The starting design is a 67-residue minibinder that lays its second helix and the edge of a small sheet against a bacterial tetratricopeptide repeat protein.

Target sequence: MAQDPHHVLALSAKGSVLTSLGRPREALKCFERAIDLDPETAEHYRNAALCQLELDEPEAARSLLEQAQLLNPEEGWRAGTAVEITQLGEALLKESGKQRTRGIGLTGKARYRHARHVLEVALELNPGGTDAARALAEVWAHLGDTEKRDHYNQLAVRLMRPVAS

Starting design: SLEELLEDGPEMPRETVSSHDEAADILAEYLIQGAEVEVYPVNDSEIIARITLNGKAFLERFEIVEQ

The binder's helix runs along the target's Leu9, Ala10, Ala13, Lys14, Val17 and Leu18 and reaches Arg23, while its sheet meets the target's Ser20 and Leu21. Every structure and binding effect described here is computed, not measured. Mutations are always in the binder, and each mutant is built from and compared with the incumbent, the best design so far.

What happens with L27E, I32L, V39L and Y40F? Leu27 rests on the target's Val17, Ile32 on its Leu9 and Ala10, and Val39 on its Ser20 and Leu21; Tyr40 has no steady partner. Predicted binding is greatly reduced, and the mutant finds no reliable placement. A charged glutamate facing nonpolar Val17 is a plausible cause, though the four mutations cannot be separated.

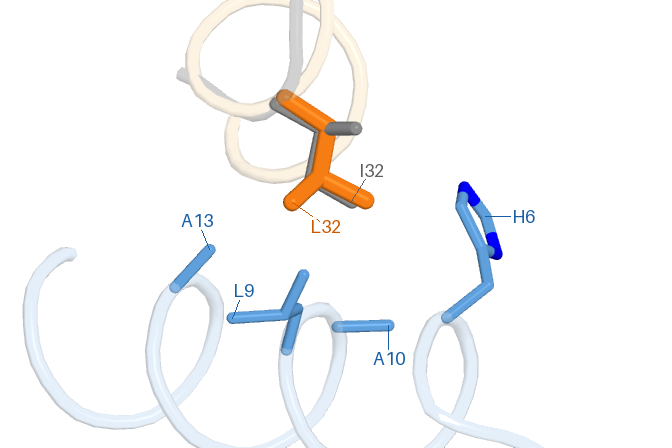
I32L is shown near the target's His6, Leu9, Ala10 and Ala13, with the old side chain gray, the new one orange and target residues blue. Each close-up shows one of several predicted models, with close polar atoms joined by dashes; the text goes by what most predictions agree on, which may be fewer bonds.

How does the design respond to A24S, L27S, I32A and E38S? Ala24 nestles among the target's Lys14, Val17 and Leu18, Leu27 and Ile32 supply nonpolar contacts, and Glu38 makes no lasting one. The result is sharply reduced predicted binding, with the docking uncertain. Serine and alanine probably leave too little hydrophobic surface along the helix.

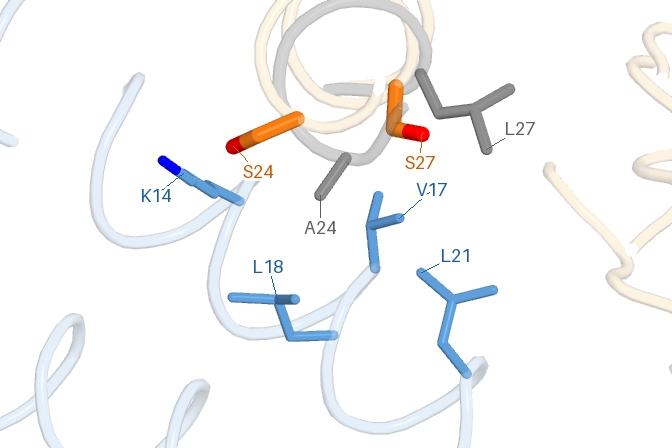
A24S and L27S are overlaid on the earlier pose, beside the target's Lys14, Val17, Leu18 and Leu21.

What about D21Q, A24W, A28F and L31W? Asp21 forms a salt bridge with the target's Lys14 but lies near its like-charged Glu26. Ala24 and Ala28 both touch that lysine, and Ala28 and Leu31 meet the target's Ala13. Predicted binding is much reduced, and no dependable complex emerges. Three large aromatic side chains may hold the two helices apart.

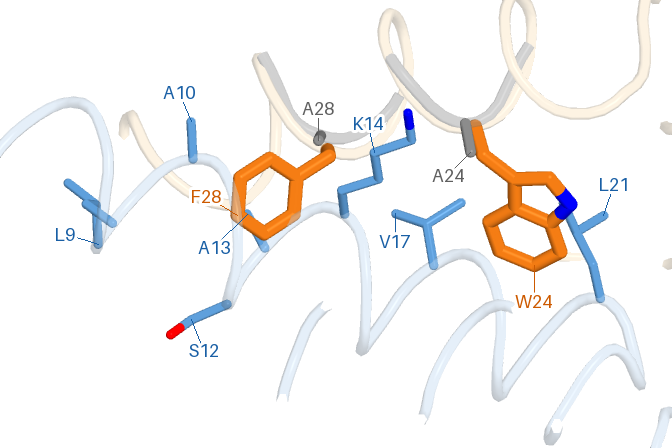
A24W and A28F appear on the earlier pose, with target residues including Ala13, Lys14 and Val17.

What do D25R and A28F do together? Asp25 lies against the target's Lys14 and pairs with its charge, while Ala28 sits on its Ala13 and Lys14. The pair leaves predicted binding heavily reduced and the binder's position unresolved. Arginine would turn attraction into repulsion, and phenylalanine may crowd the helix; either could be enough.

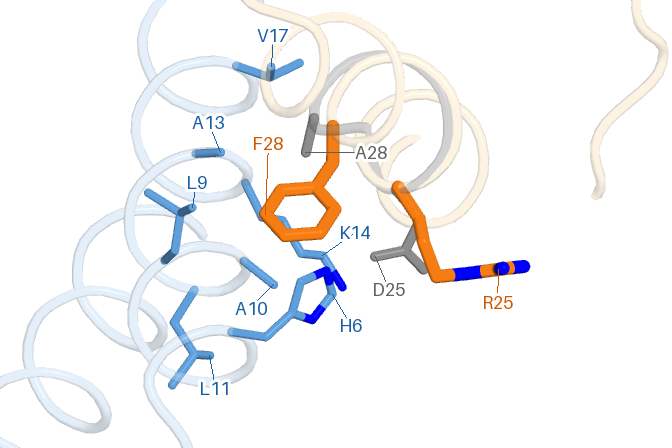
D25R and A28F are superimposed on the earlier pose, near the target's Ala10, Ala13 and Lys14.

How do H20D, A28G, D44M and I47V fare? His20 leans on and hydrogen-bonds to the target's Arg23, Ile47 touches its Leu21, Ala28 lies in the helix contact, and Asp44 has no regular partner. Predicted binding is strongly reduced, with no trustworthy pose. Aspartate might have paired with the arginine, but all three interface mutations remove packing surface, and glycine tends to loosen a helix.

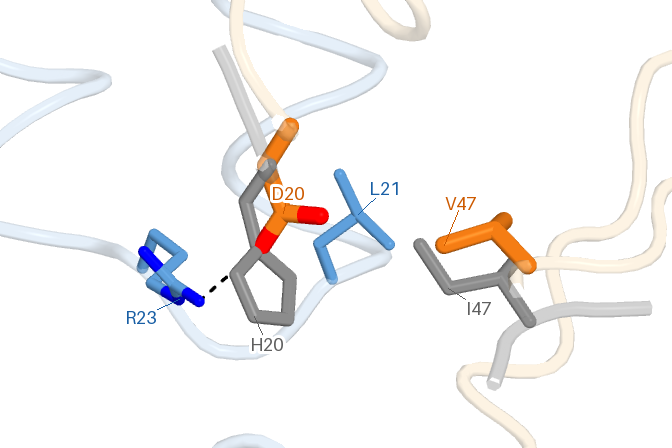
H20D and I47V are drawn with the target's Leu21 and Arg23.

What follows from L27Y, E38G, Y40V and D44F? Of the original residues, only Leu27 steadily touches the target, at Val17. This mutant has far lower predicted binding and cannot be placed with confidence. Tyrosine may fit poorly where leucine sat, although glycine in the binder's second strand could also unsettle the sheet.

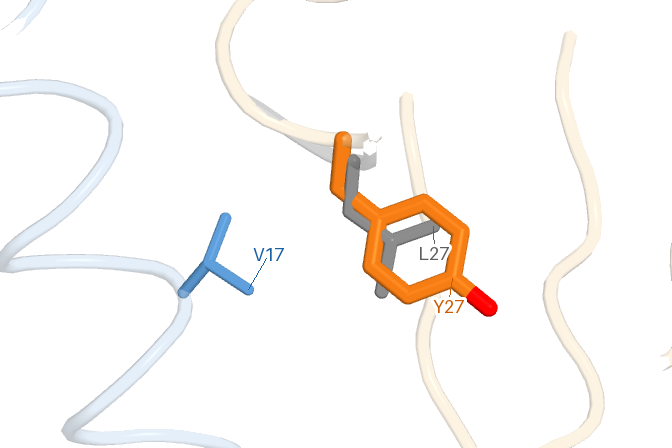
L27Y is seen next to the target's Val17.

What is the effect of I32Y, V42E, N43V and D44Q? Ile32 covers the target's Leu9 and Ala10, and the other three make no consistent contact. Predicted binding is greatly reduced. Tyr32 hydrogen-bonds to the target's His6 and lies against His6 and Leu9, but no longer meets Ala10. The new bond may not repay the lost fit, or the other mutations, still clear of the target, may disturb the binder's fold.

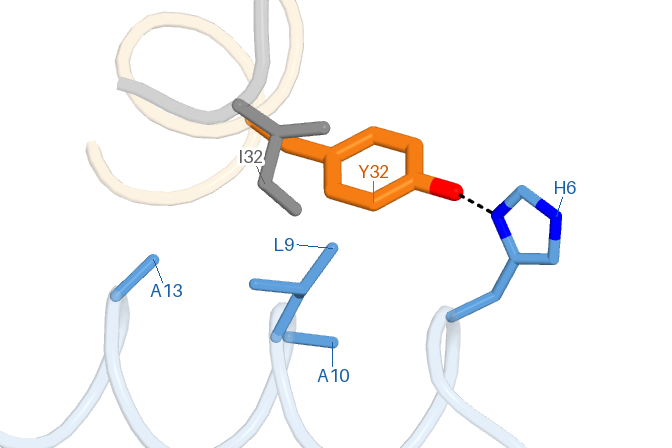
I32Y is pictured among the target's His6, Leu9, Ala10 and Ala13.

Where do A28L, Y40V, D44E and I47L lead? Ala28 faces the target's Ala13 and Lys14 and Ile47 its Leu21, while the other two lack steady partners. They lead to much reduced predicted binding and no settled arrangement. Position 28 has now been tried both larger and smaller, always with other mutations, and the pattern suggests that alanine's compact, helix-friendly shape suits it.

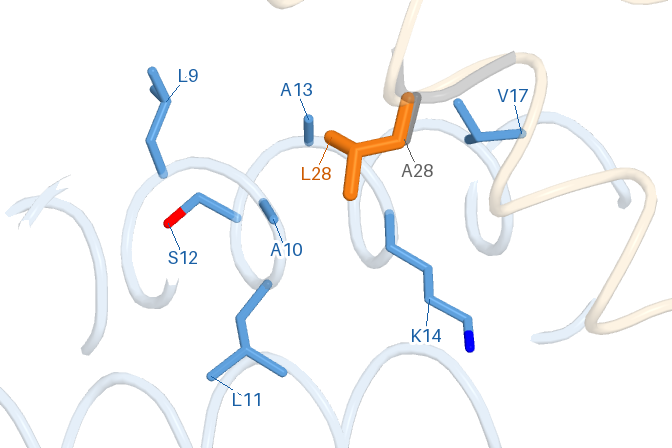
A28L is laid onto the earlier pose, with target residues including Ala10, Ala13 and Lys14.

What comes of D21S, N43G, N54D and E63R? Only Asp21 engages the target, attracted by Lys14 yet close to Glu26. Predicted binding is improved, and this mutant becomes the incumbent with all four mutations. Ser21 hydrogen-bonds to the target's Lys14, while the other new residues make no steady contact. A neutral hydroxyl plausibly keeps the lysine engaged without repelling the glutamate, but the credit cannot go to serine alone.

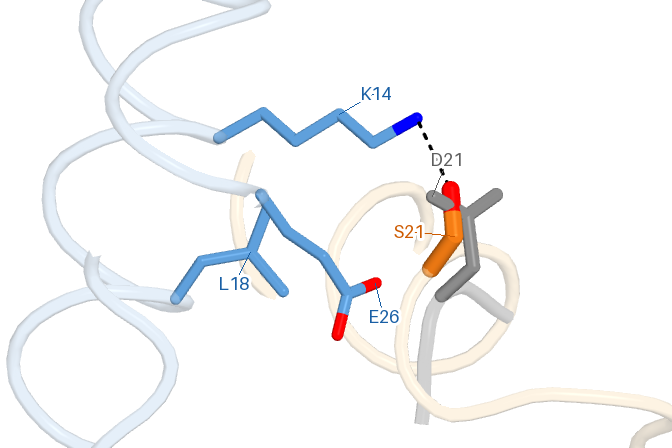
D21S is shown with the target's Lys14, Leu18 and Glu26.

How does the new incumbent take H20F and L31A? His20 both packs against and hydrogen-bonds to the target's Arg23, and Leu31 rests on its Ala13. Predicted binding is reduced. Phe20 still lies against the arginine but cannot make the hydrogen bond, and Ala31 only grazes Ala13. Either loss could account for the decline.

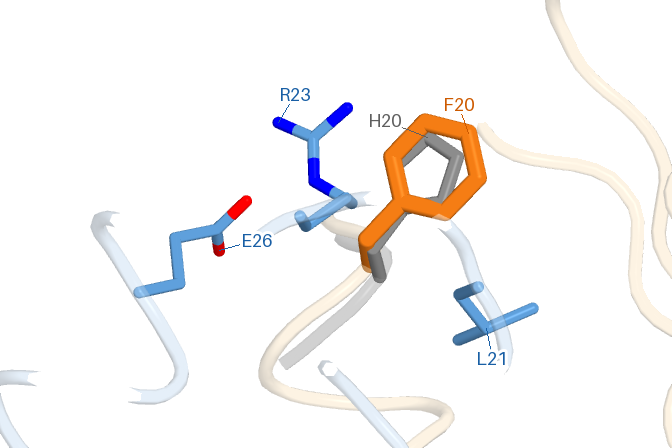
H20F is displayed beside the target's Leu21, Arg23 and Glu26.

What about L31F with P41L? Leu31 touches the target's Ala13, and Pro41, in the second strand, its Leu21. A large reduction in predicted binding follows. Phe31 reaches both Ala13 and Val17, and the binder's His20 picks up Leu21, but Leu41 scarcely meets Leu21 and the binder's Val39 loses the target's Ser20. The sheet seems to sit less well, which extra contacts on the helix do not offset.

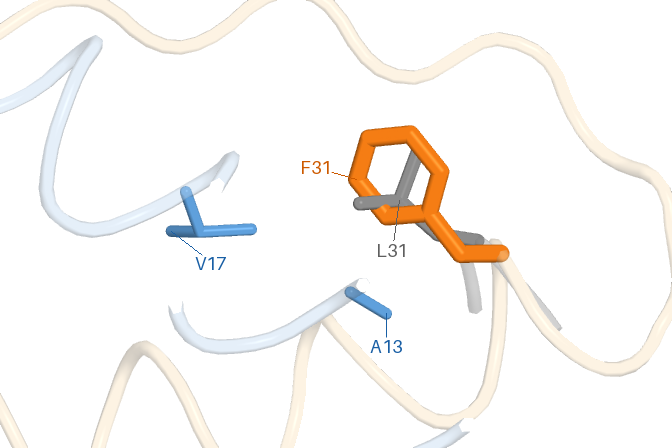
L31F is drawn against the target's Ala13 and Val17.

What happens with P13Y and E60K? Pro13 lies in the binder's first strand and Glu60 in its fourth, neither in steady contact with the target. Predicted binding is improved, so both mutations pass into the incumbent. Tyr13 and Lys60 also stay clear of the target, and contacts do not explain the gain. A more regular strand or less excess negative charge on the binder might contribute.

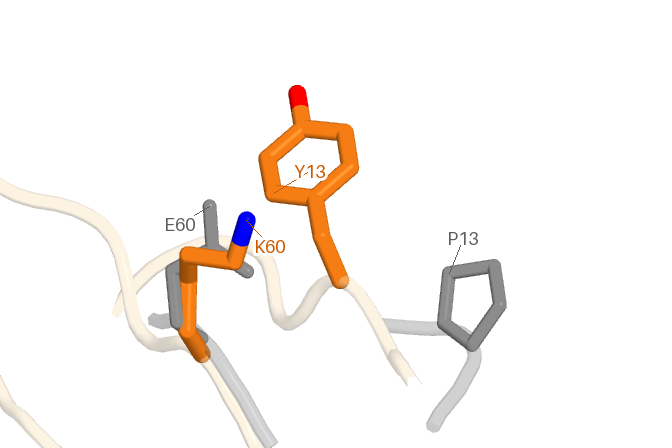
P13Y and E60K are shown with the earlier binder overlaid on the mutant's pose, and no target residue near enough to draw.

How do A28L and P41F play out? Ala28 sits against the target's Ala13 and Lys14, and Pro41 against its Leu21. Together they leave predicted binding far weaker. Leu28 keeps the same partners, but the binder shifts, and Val42 meets Leu21 in place of Phe41. The binder's Ala24 and Asp25 stop packing on the target's Lys14, and His20 loses its hydrogen bond to Arg23. Added bulk at either position probably levers the binder out of its seat.

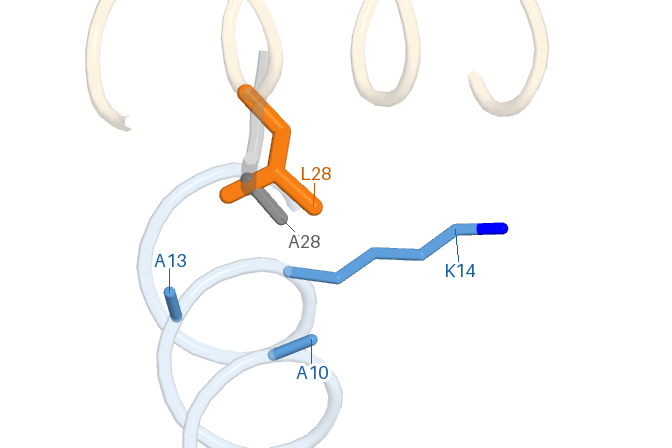
A28L appears with the target's Ala10, Ala13 and Lys14.

What do P10L, I32L, T52V and A57P bring? In the incumbent, Ile32 touches the target's His6 as well as Leu9 and Ala10; the other three have no stable contact. Predicted binding is essentially unchanged, and the incumbent stays. Leu32 keeps all three partners, as a nonpolar residue of equal size might. This suggests that I32L was not the main problem when it accompanied L27E.

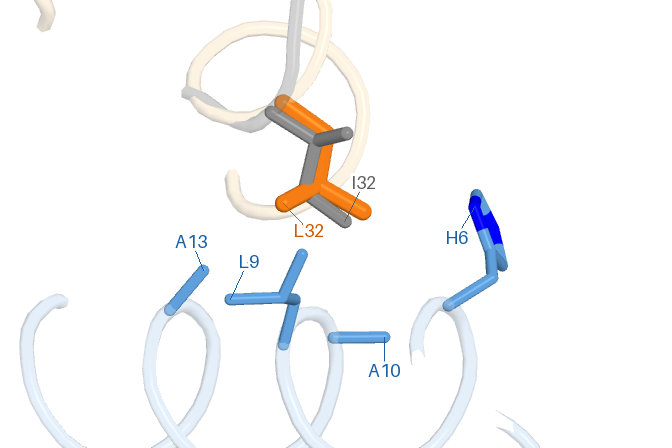
I32L is viewed alongside the target's His6, Leu9, Ala10 and Ala13.

What is the result of A28R and E29F? Ala28 occupies its usual place on the target's Ala13 and Lys14, and in the incumbent Glu29 hydrogen-bonds to the target's His6. Predicted binding is severely reduced, with no convincing pose. Arginine would bring bulk and positive charge next to Lys14, and phenylalanine cannot keep the hydrogen bond.

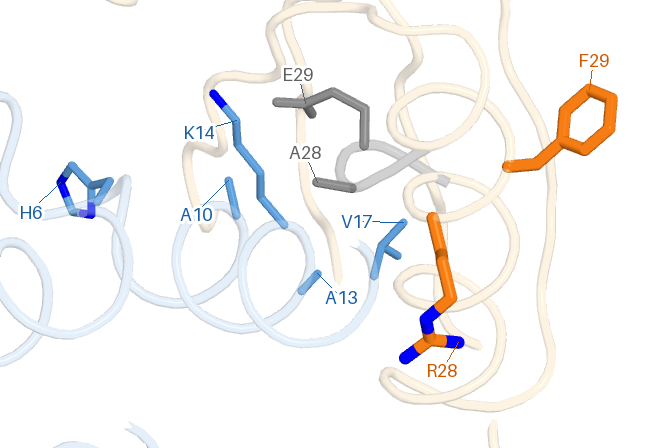
A28R and E29F are shown near the target's His6, Ala10, Ala13, Lys14 and Val17.

How does I32L fare alongside S45D? Ile32 lies on the target's His6, Leu9 and Ala10, while Ser45 has no lasting partner. Predicted binding stays about the same, and neither mutation is kept. Leu32 preserves the packing, and Asp45 stays off the target. The binder's Glu29 loses its hydrogen bond to His6 at no evident cost, hinting that A28R was the more damaging partner of E29F.

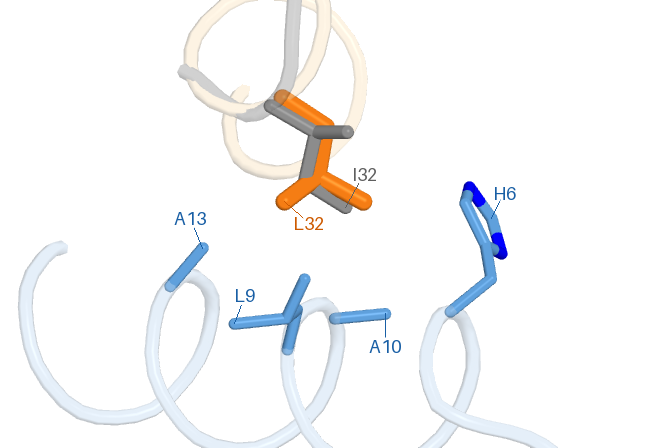
I32L is set against the target's His6, Leu9, Ala10 and Ala13.

The best design overall carries P13Y, D21S, N43G, N54D, E60K and E63R. Its predicted binding is greatly improved over the start and its interface is confidently modelled, although Ser21 is the only new residue that steadily touches the target.

Final design: SLEELLEDGPEMYRETVSSHSEAADILAEYLIQGAEVEVYPVGDSEIIARITLDGKAFLKRFRIVEQ

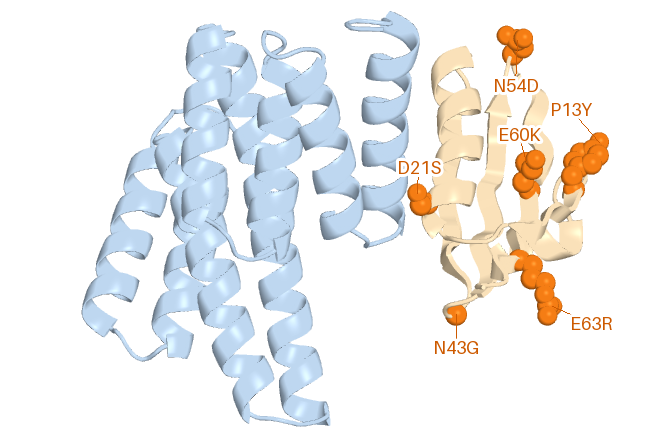
The whole final complex is shown with the target pale blue, the binder pale orange and the side chains that differ from the start as orange spheres.

For this target, the predictions favor a close-fitting helix with alanine at binder positions 24 and 28, over the target's Ala13, Lys14, Val17 and Leu18. Medium-sized aliphatic residues flank them: leucine at 27 and 31, and isoleucine or leucine at 32. On the sheet, they favor keeping Val39, Pro41 and Ile47 around the target's Leu21.

The favored polar residues are Asp25 and a neutral Ser21 for the target's Lys14, and His20 for its Arg23; the bond from Glu29 to the target's His6 looks optional. Best avoided are bulk at 24, 28 and 41, positive charge facing Lys14, and shrinking the nonpolar side chains or making them polar. Positions away from the interface are also worth varying. Since every mutant combines several mutations, these preferences are inferred from patterns and are not established for any single residue.